The target is a DsrE family protein from Pseudomonadota.

Target sequence: MPKIVIHIFHADESSLGTGSHLAERIRQIKDERGLALEVYVFGPAEKALMNPDFSTFNTAIDGLVKEGIAVYTCIDIAKAIAAEEAFRARGIQMAYARDKFSEYALEGATVIGF

Starting minibinder sequence: MSDDDDEEEIAKVADMLIKAFKKNGMSPEDFAIEEIEKLGPNAFSVNLYFRKKNLRVHIFLGGGVDEQELSDFIEFFAEVLKS

A model of the two together, with the target as the first chain:
Amino acid sequence: MPKIVIHIFHADESSLGTGSHLAERIRQIKDERGLALEVYVFGPAEKALMNPDFSTFNTAIDGLVKEGIAVYTCIDIAKAIAAEEAFRARGIQMAYARDKFSEYALEGATVIGF
Amino acid sequence: MSDDDDEEEIAKVADMLIKAFKKNGMSPEDFAIEEIEKLGPNAFSVNLYFRKKNLRVHIFLGGGVDEQELSDFIEFFAEVLKS
Repeated sequence: MPKIVIHIFHADESSLGTGSHLAERIRQIKDERGLALEVYVFGPAEKALMNPDFSTFNTAIDGLVKEGIAVYTCIDIAKAIAAEEAFRARGIQMAYARDKFSEYALEGATVIGF
Repeated sequence: MSDDDDEEEIAKVADMLIKAFKKNGMSPEDFAIEEIEKLGPNAFSVNLYFRKKNLRVHIFLGGGVDEQELSDFIEFFAEVLKS
């Protein structure tokens, strides 16, 4: 099954908005198209998950999790911003970026970064 | 050198991107292909810039370039970008 990974790194409004919106659009059609979808939030975008000023982004990410999409964040950043419990409570998973991106490369996934 | 073959493959990927965006109502004035790099057999890195949104997008195509998969992605991506 082909895999698409939406990687969201930058915390400007266009990057957060377009990245999360594209992930939701792919979620809606993934079963029909025979696609797997995964989301990896990293860098400044990961910090935005703990910032209430980014409510649209946070709502979009929580919606993806609720619909059963695997959403990962970086363990080191989560620790640095004391977000581990909050991410866990939201169903957001944590993994080293190097491990996940190595996995994506080995799977032949299409990674789209924002 | 194998660089000549890489340039031809890169040009084909660029052509596929331009065609897919055009089919979806995006002209060359809406976006730029800033870079396409072959990373290895069947692996490409693509850097796009969307002027209206001031947005840079990085695409890694692993496992080769599947024209249908790329077309499907561009269709949804273009729709998202048109607001």

All structures and effects on binding here are computed rather than measured, and may be mistaken.

The first mutant carries I59V, in the binder's third strand, where Ile59 rests against the target's Ile112. The modelled interface is essentially unchanged, and the parent sequence, the best design so far, keeps isoleucine. Valine reaches the same residue, which suggests that isoleucine's extra carbon adds little.

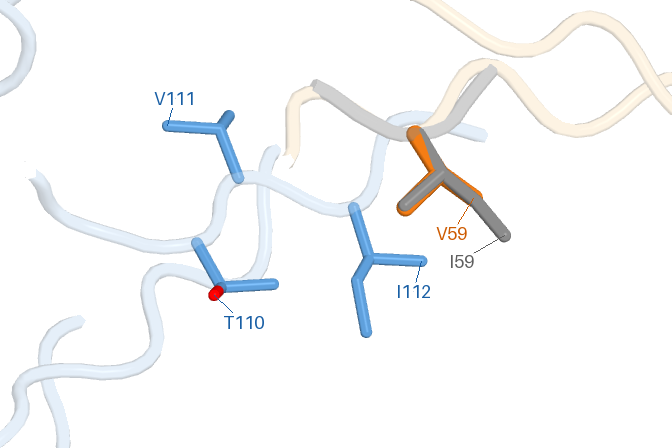
I59V beside target Thr110, Val111 and Ile112, with the old side chain gray, the new one orange and target residues blue. In every panel, a dashed line is a polar contact in that particular model; the description keeps to bonds found in a majority of the models.

Next comes F76L, in the binder's second helix, where Phe76 lies against target Ile29 and Arg33. The modelled interface improves greatly, and the edit enters the parent sequence. Leu76 contacts target Leu22, Arg25, Ile26 and Ile29, so a branched side chain probably fits this helical surface better than a flat ring. Elsewhere, binder Gly63 gains a backbone hydrogen bond with target Gly108, and binder Ser83 bonds to target His21.

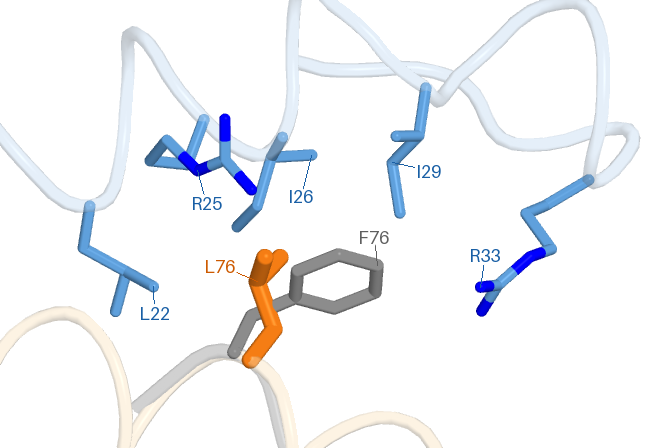
F76L with target Leu22, Arg25, Ile26, Ile29 and Arg33.

Earlier in the same helix, Q68R replaces a glutamine that has no lasting contact with the target. The edit is computed to be about neutral and is not kept. Arginine finds no steady partner either, which likely explains why the added charge makes so little difference.

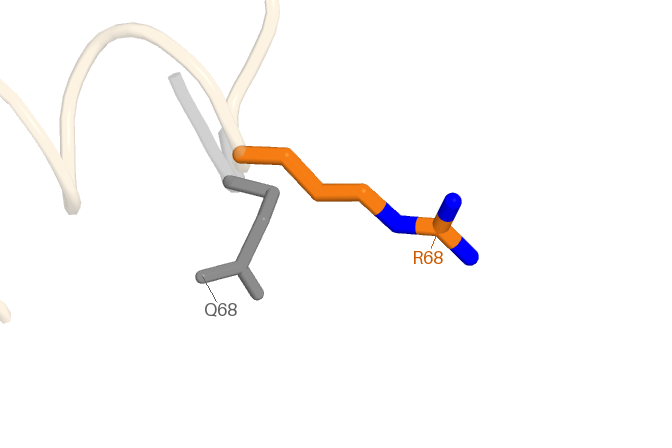
Q68R, with no target residue near enough to draw.

K53E reverses the charge of a binder loop residue that makes a backbone hydrogen bond to target Ser14. The modelled interface deteriorates sharply, so lysine stays. Glu53 makes the same bond, and the contacts therefore do not explain the result, though a longer-range electrostatic effect is possible.

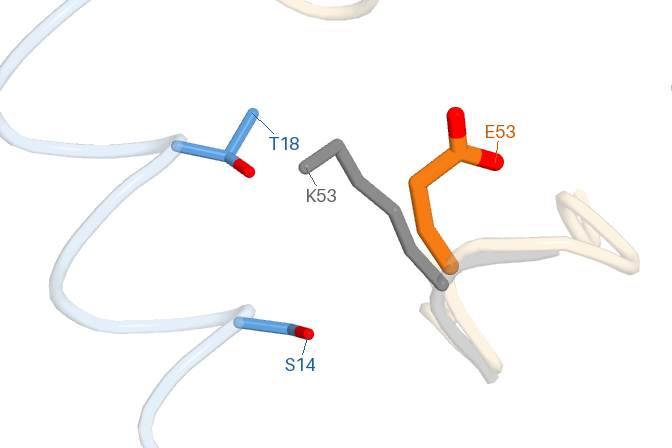
K53E near target Ser14 and Thr18.

In the binder's third strand, L55F enlarges a leucine nestled among target Ser14, Ser15, Thr18 and Phe114. This is computed to be highly unfavorable, and leucine is retained. The mutant cannot be placed reliably on the target, so its contacts are unknown. One plausible reading is that the ring is too bulky for the space leucine fills.

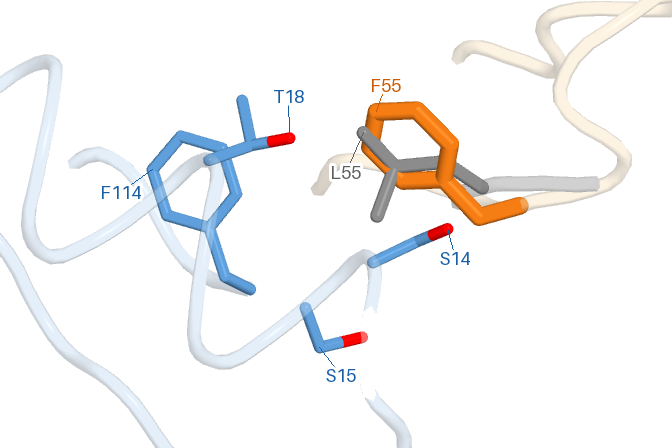
L55F with target Ser14, Ser15, Thr18 and Phe114.

F77Q puts a polar amide in the binder's second helix, where Phe77 meets target Leu22 and Phe114. A large deterioration of the modelled interface follows, and the edit is dropped. Gln77 only grazes those residues, and binder Ser83 loses its bond to target His21. This hydrophobic patch appears to need a substantial nonpolar partner.

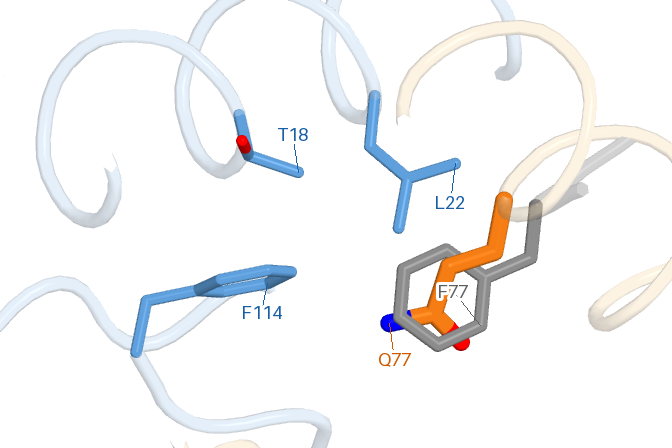
F77Q facing target Thr18, Leu22 and Phe114.

The next mutant, E69I, changes a second-helix glutamate with no persistent target contact. It is computed to be favorable and becomes the parent sequence. Ile69 leans on target Pro2, whose nonpolar ring presumably suits a hydrocarbon side chain better than a carboxylate. Meanwhile, binder Phe60 picks up target Ala105, and binder Phe73 lets go of target Leu22.

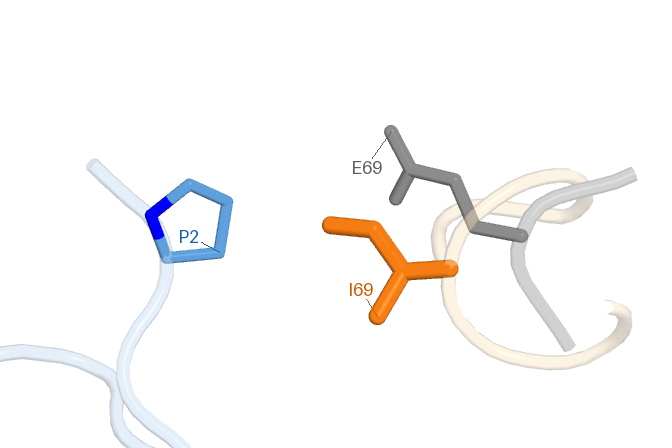
E69I beside target Pro2.

F60H+F73T replaces two aromatic residues together. In the binder's third strand, Phe60 touches target Ala105 and Val111 and pairs with the latter's backbone; in its second helix, Phe73 touches target Ile112. The modelled interface improves markedly, and both edits are carried forward.

His60 keeps the backbone bond but gives up the packing, while Thr73 only brushes target Ile4, Leu22, Ile26 and Ile112. The gains lie in the binder loop after the third strand: its Gly62 makes a backbone hydrogen bond to target Thr110, its Val65 settles against that same threonine, and its Gly64 takes over from Gly63 in pairing with target Gly108. Smaller side chains may let this loop lie closer to the target, but neither edit can be credited alone.

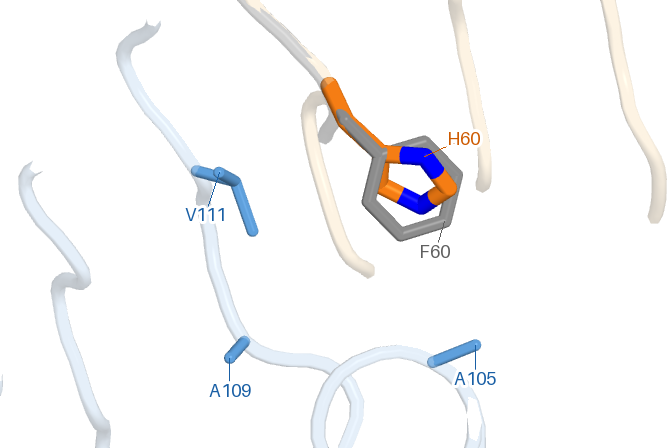
F60H with target Ala105, Ala109 and Val111.

H60L now alters the histidine, whose only steady contact is its backbone bond with target Val111. The edit is computed to be strongly unfavorable, so His60 remains. Leucine keeps the bond and adds packing against Val111, while binder Glu75 gains a salt bridge with target Arg33 and binder Val80 meets target Leu22. However, the binder loop reverts to its Gly63 bond and loses the contacts of Gly62, Gly64 and Val65. That loop arrangement seems to be worth more than the added contacts.

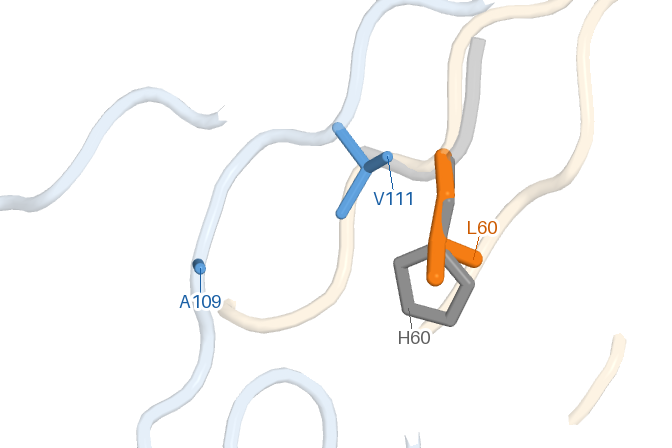
H60L near target Ala109 and Val111.

A43W+Q68R combines edits in the binder's second strand and second helix, where neither Ala43 nor Gln68 steadily touches the target. The modelled interface deteriorates greatly, and neither edit is kept. Trp43 reaches target Ala105, Arg68 hydrogen-bonds to the backbone of target Arg33, and binder Asp72 lies against Arg33 too. Yet binder Gly62, Gly64 and Val65 all lose their hold. Since Q68R is about neutral in an earlier parent sequence, suspicion falls on the bulky tryptophan, though this mutant cannot separate the two.

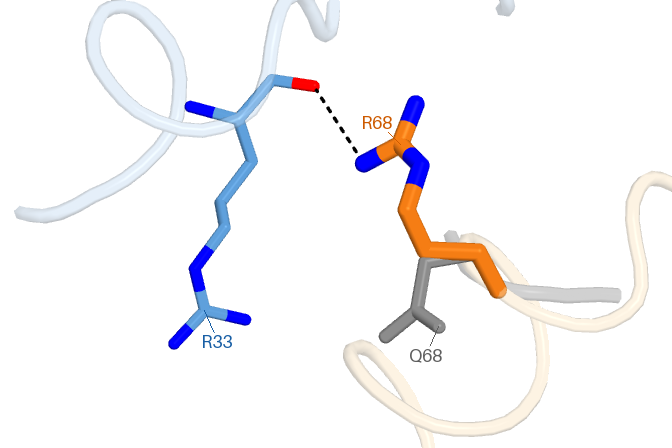
Q68R beside target Arg33.

In H60L+L76A, the edit at the histidine that pairs with target Val111 is joined by a shortening of Leu76, which sits against target Arg25, Ile26 and Ile29. The combination is computed to be very unfavorable and is set aside. Ala76 retains only Arg25, and Leu60 again adds packing on Val111 as the binder loop falls back to its Gly63 bond. Binder Asp72 and Glu75 gain contacts with target Arg33. Alanine probably leaves the helical surface underfilled, but H60L is costly by itself, so the share due to L76A is unknown.

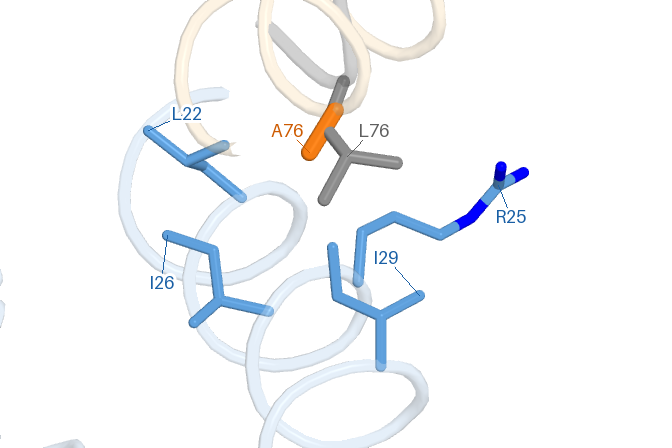
L76A with target Leu22, Arg25, Ile26 and Ile29.

H60W puts a larger ring in place of the histidine, backbone partner of target Val111. Here the modelled interface deteriorates severely, leaving the parent sequence as it is. Trp60 keeps the backbone bond and covers target Ala105 and Val111, much as phenylalanine does. Binder Glu75 gains target Arg33, and binder Val80 gains target Leu22 and Arg25, but the contacts of binder Gly62, Gly64 and Val65 disappear. Leucine and tryptophan thus both suggest that hydrophobic packing at this position competes with the seating of the loop.

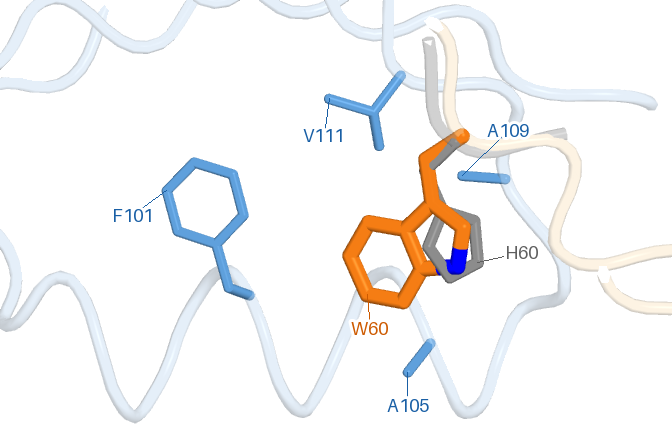
H60W among target Phe101, Ala105, Ala109 and Val111.

I69V trims a carbon from the second-helix isoleucine that touches target Pro2. The change is computed to be highly unfavorable, and isoleucine stays. Val69 contacts target Leu35 instead, while binder Gly62 and Val65 part from target Thr110. Isoleucine's reach toward Pro2 may help position the nearby loop.

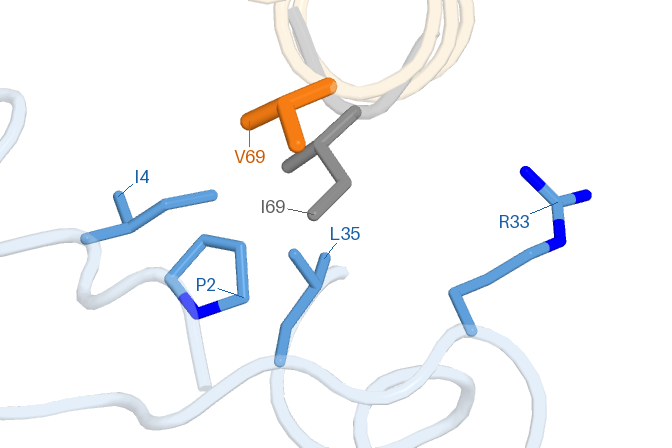
I69V with target Pro2, Ile4, Arg33 and Leu35.

Within the binder loop, G64P replaces the glycine whose backbone bonds to target Gly108. The modelled interface deteriorates steeply, and the edit is discarded. Pro64 has no stable target contact, and binder Gly62 and Val65 lose target Thr110, although binder Ile69 adds target Leu35. Proline lacks an amide hydrogen and restricts backbone angles, either of which could prevent the pairing that glycine allows.

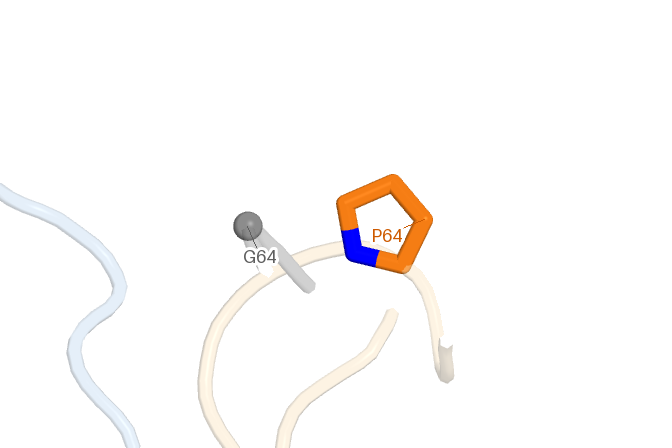
G64P, with the old binder laid onto the new pose and no target residue close enough to draw.

A43W now appears alone, at the second-strand alanine that makes no steady target contact. It is computed to be strongly unfavorable and is not adopted. Trp43 again meets target Ala105, and binder Val80 gains target Leu22, but binder Val65 comes away from target Thr110. The tryptophan therefore carries a predicted penalty without Q68R, perhaps by crowding the loop, although the modest change in contacts does not fully explain its size.

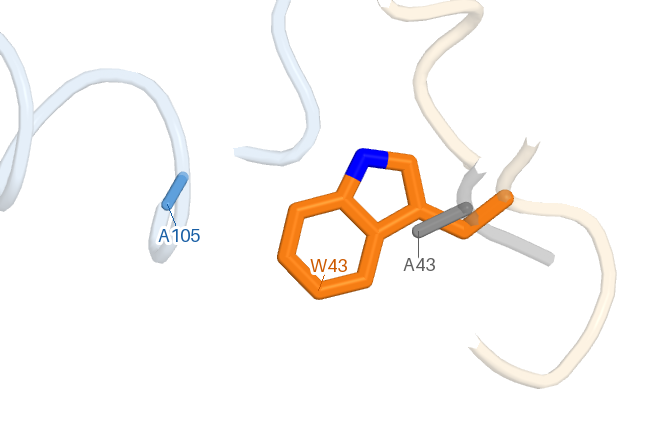
A43W beside target Ala105.

E79G removes the side chain of a second-helix glutamate that forms a salt bridge with target Arg25. With this edit the modelled interface deteriorates greatly, so glutamate is kept. Gly79 has no lasting target contact, and the contacts of binder Gly62, Gly64 and Val65 are lost as well. The missing charge pair and glycine's tendency to loosen helices are both likely contributors.

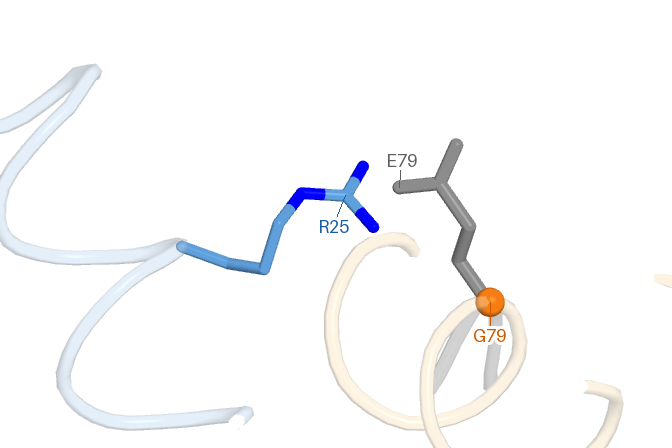
E79G near target Arg25.

V65A+F77L shrinks both the loop valine that rests on target Thr110 and the helix phenylalanine that touches target Leu22 and Phe114. The pair is computed to be unfavorable, and the parent sequence stands. Ala65 makes no steady contact, and Leu77 keeps only Phe114. Binder Thr73 now lies against target Ile112, but binder Gly62 and Gly64 lose their hydrogen bonds to target Thr110 and Gly108. Reduced packing at either edited site could be responsible.

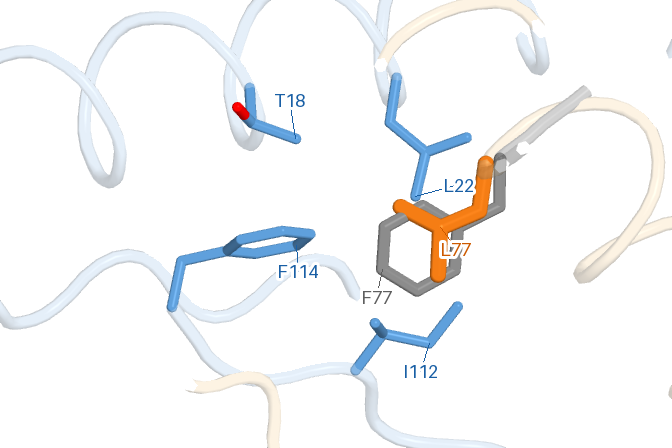
F77L with target Thr18, Leu22, Ile112 and Phe114.

The best design overall carries F60H+E69I+F73T+F76L. Its modelled interface improves greatly on that of the starting design and is predicted with confidence.

Final sequence: MSDDDDEEEIAKVADMLIKAFKKNGMSPEDFAIEEIEKLGPNAFSVNLYFRKKNLRVHIHLGGGVDEQILSDTIELFAEVLKS

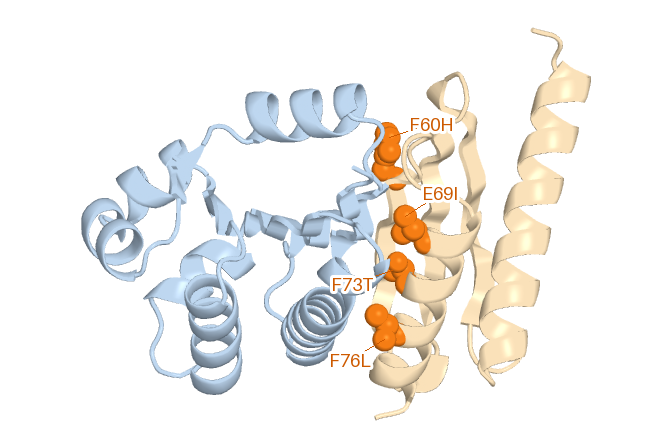
The final complex, with the target pale blue, the binder pale orange and the side chains changed by F60H+E69I+F73T+F76L as orange spheres.

Against this target, the predictions favor a binder that pairs its backbone along the target's last strand and the loop before it. Binder His58, His60, Gly62 and Gly64 bond to target Gly113, Val111, Ala109 and Gly108, respectively, while binder Gly62 and Val65 also engage target Thr110. Nonpolar binder side chains accompany this pairing: Leu55 and Val57 against target Phe114, and isoleucine or valine at position 59 against target Ile112. Histidine is preferred to leucine or tryptophan at binder position 60, with Thr73 supported only in combination with it.

Along the binder's second helix, the predictions favor isoleucine at 69 for target Pro2, leucine at 76 for target Arg25, Ile26 and Ile29, and phenylalanine at 77 for target Leu22 and Phe114. Binder Val80 covers target Thr18 and His21, and the binder's acidic Asp72 and Glu79 pair with target Arg33 and Arg25.

The binder changes that the predictions argue against are glutamate at 53, large rings at 43 or 55, a polar amide at 77, the shorter valine at 69, proline at 64 and glycine at 79. Above all, extra side-chain packing is not expected to help when it costs the glycine-rich loop its contacts with the target.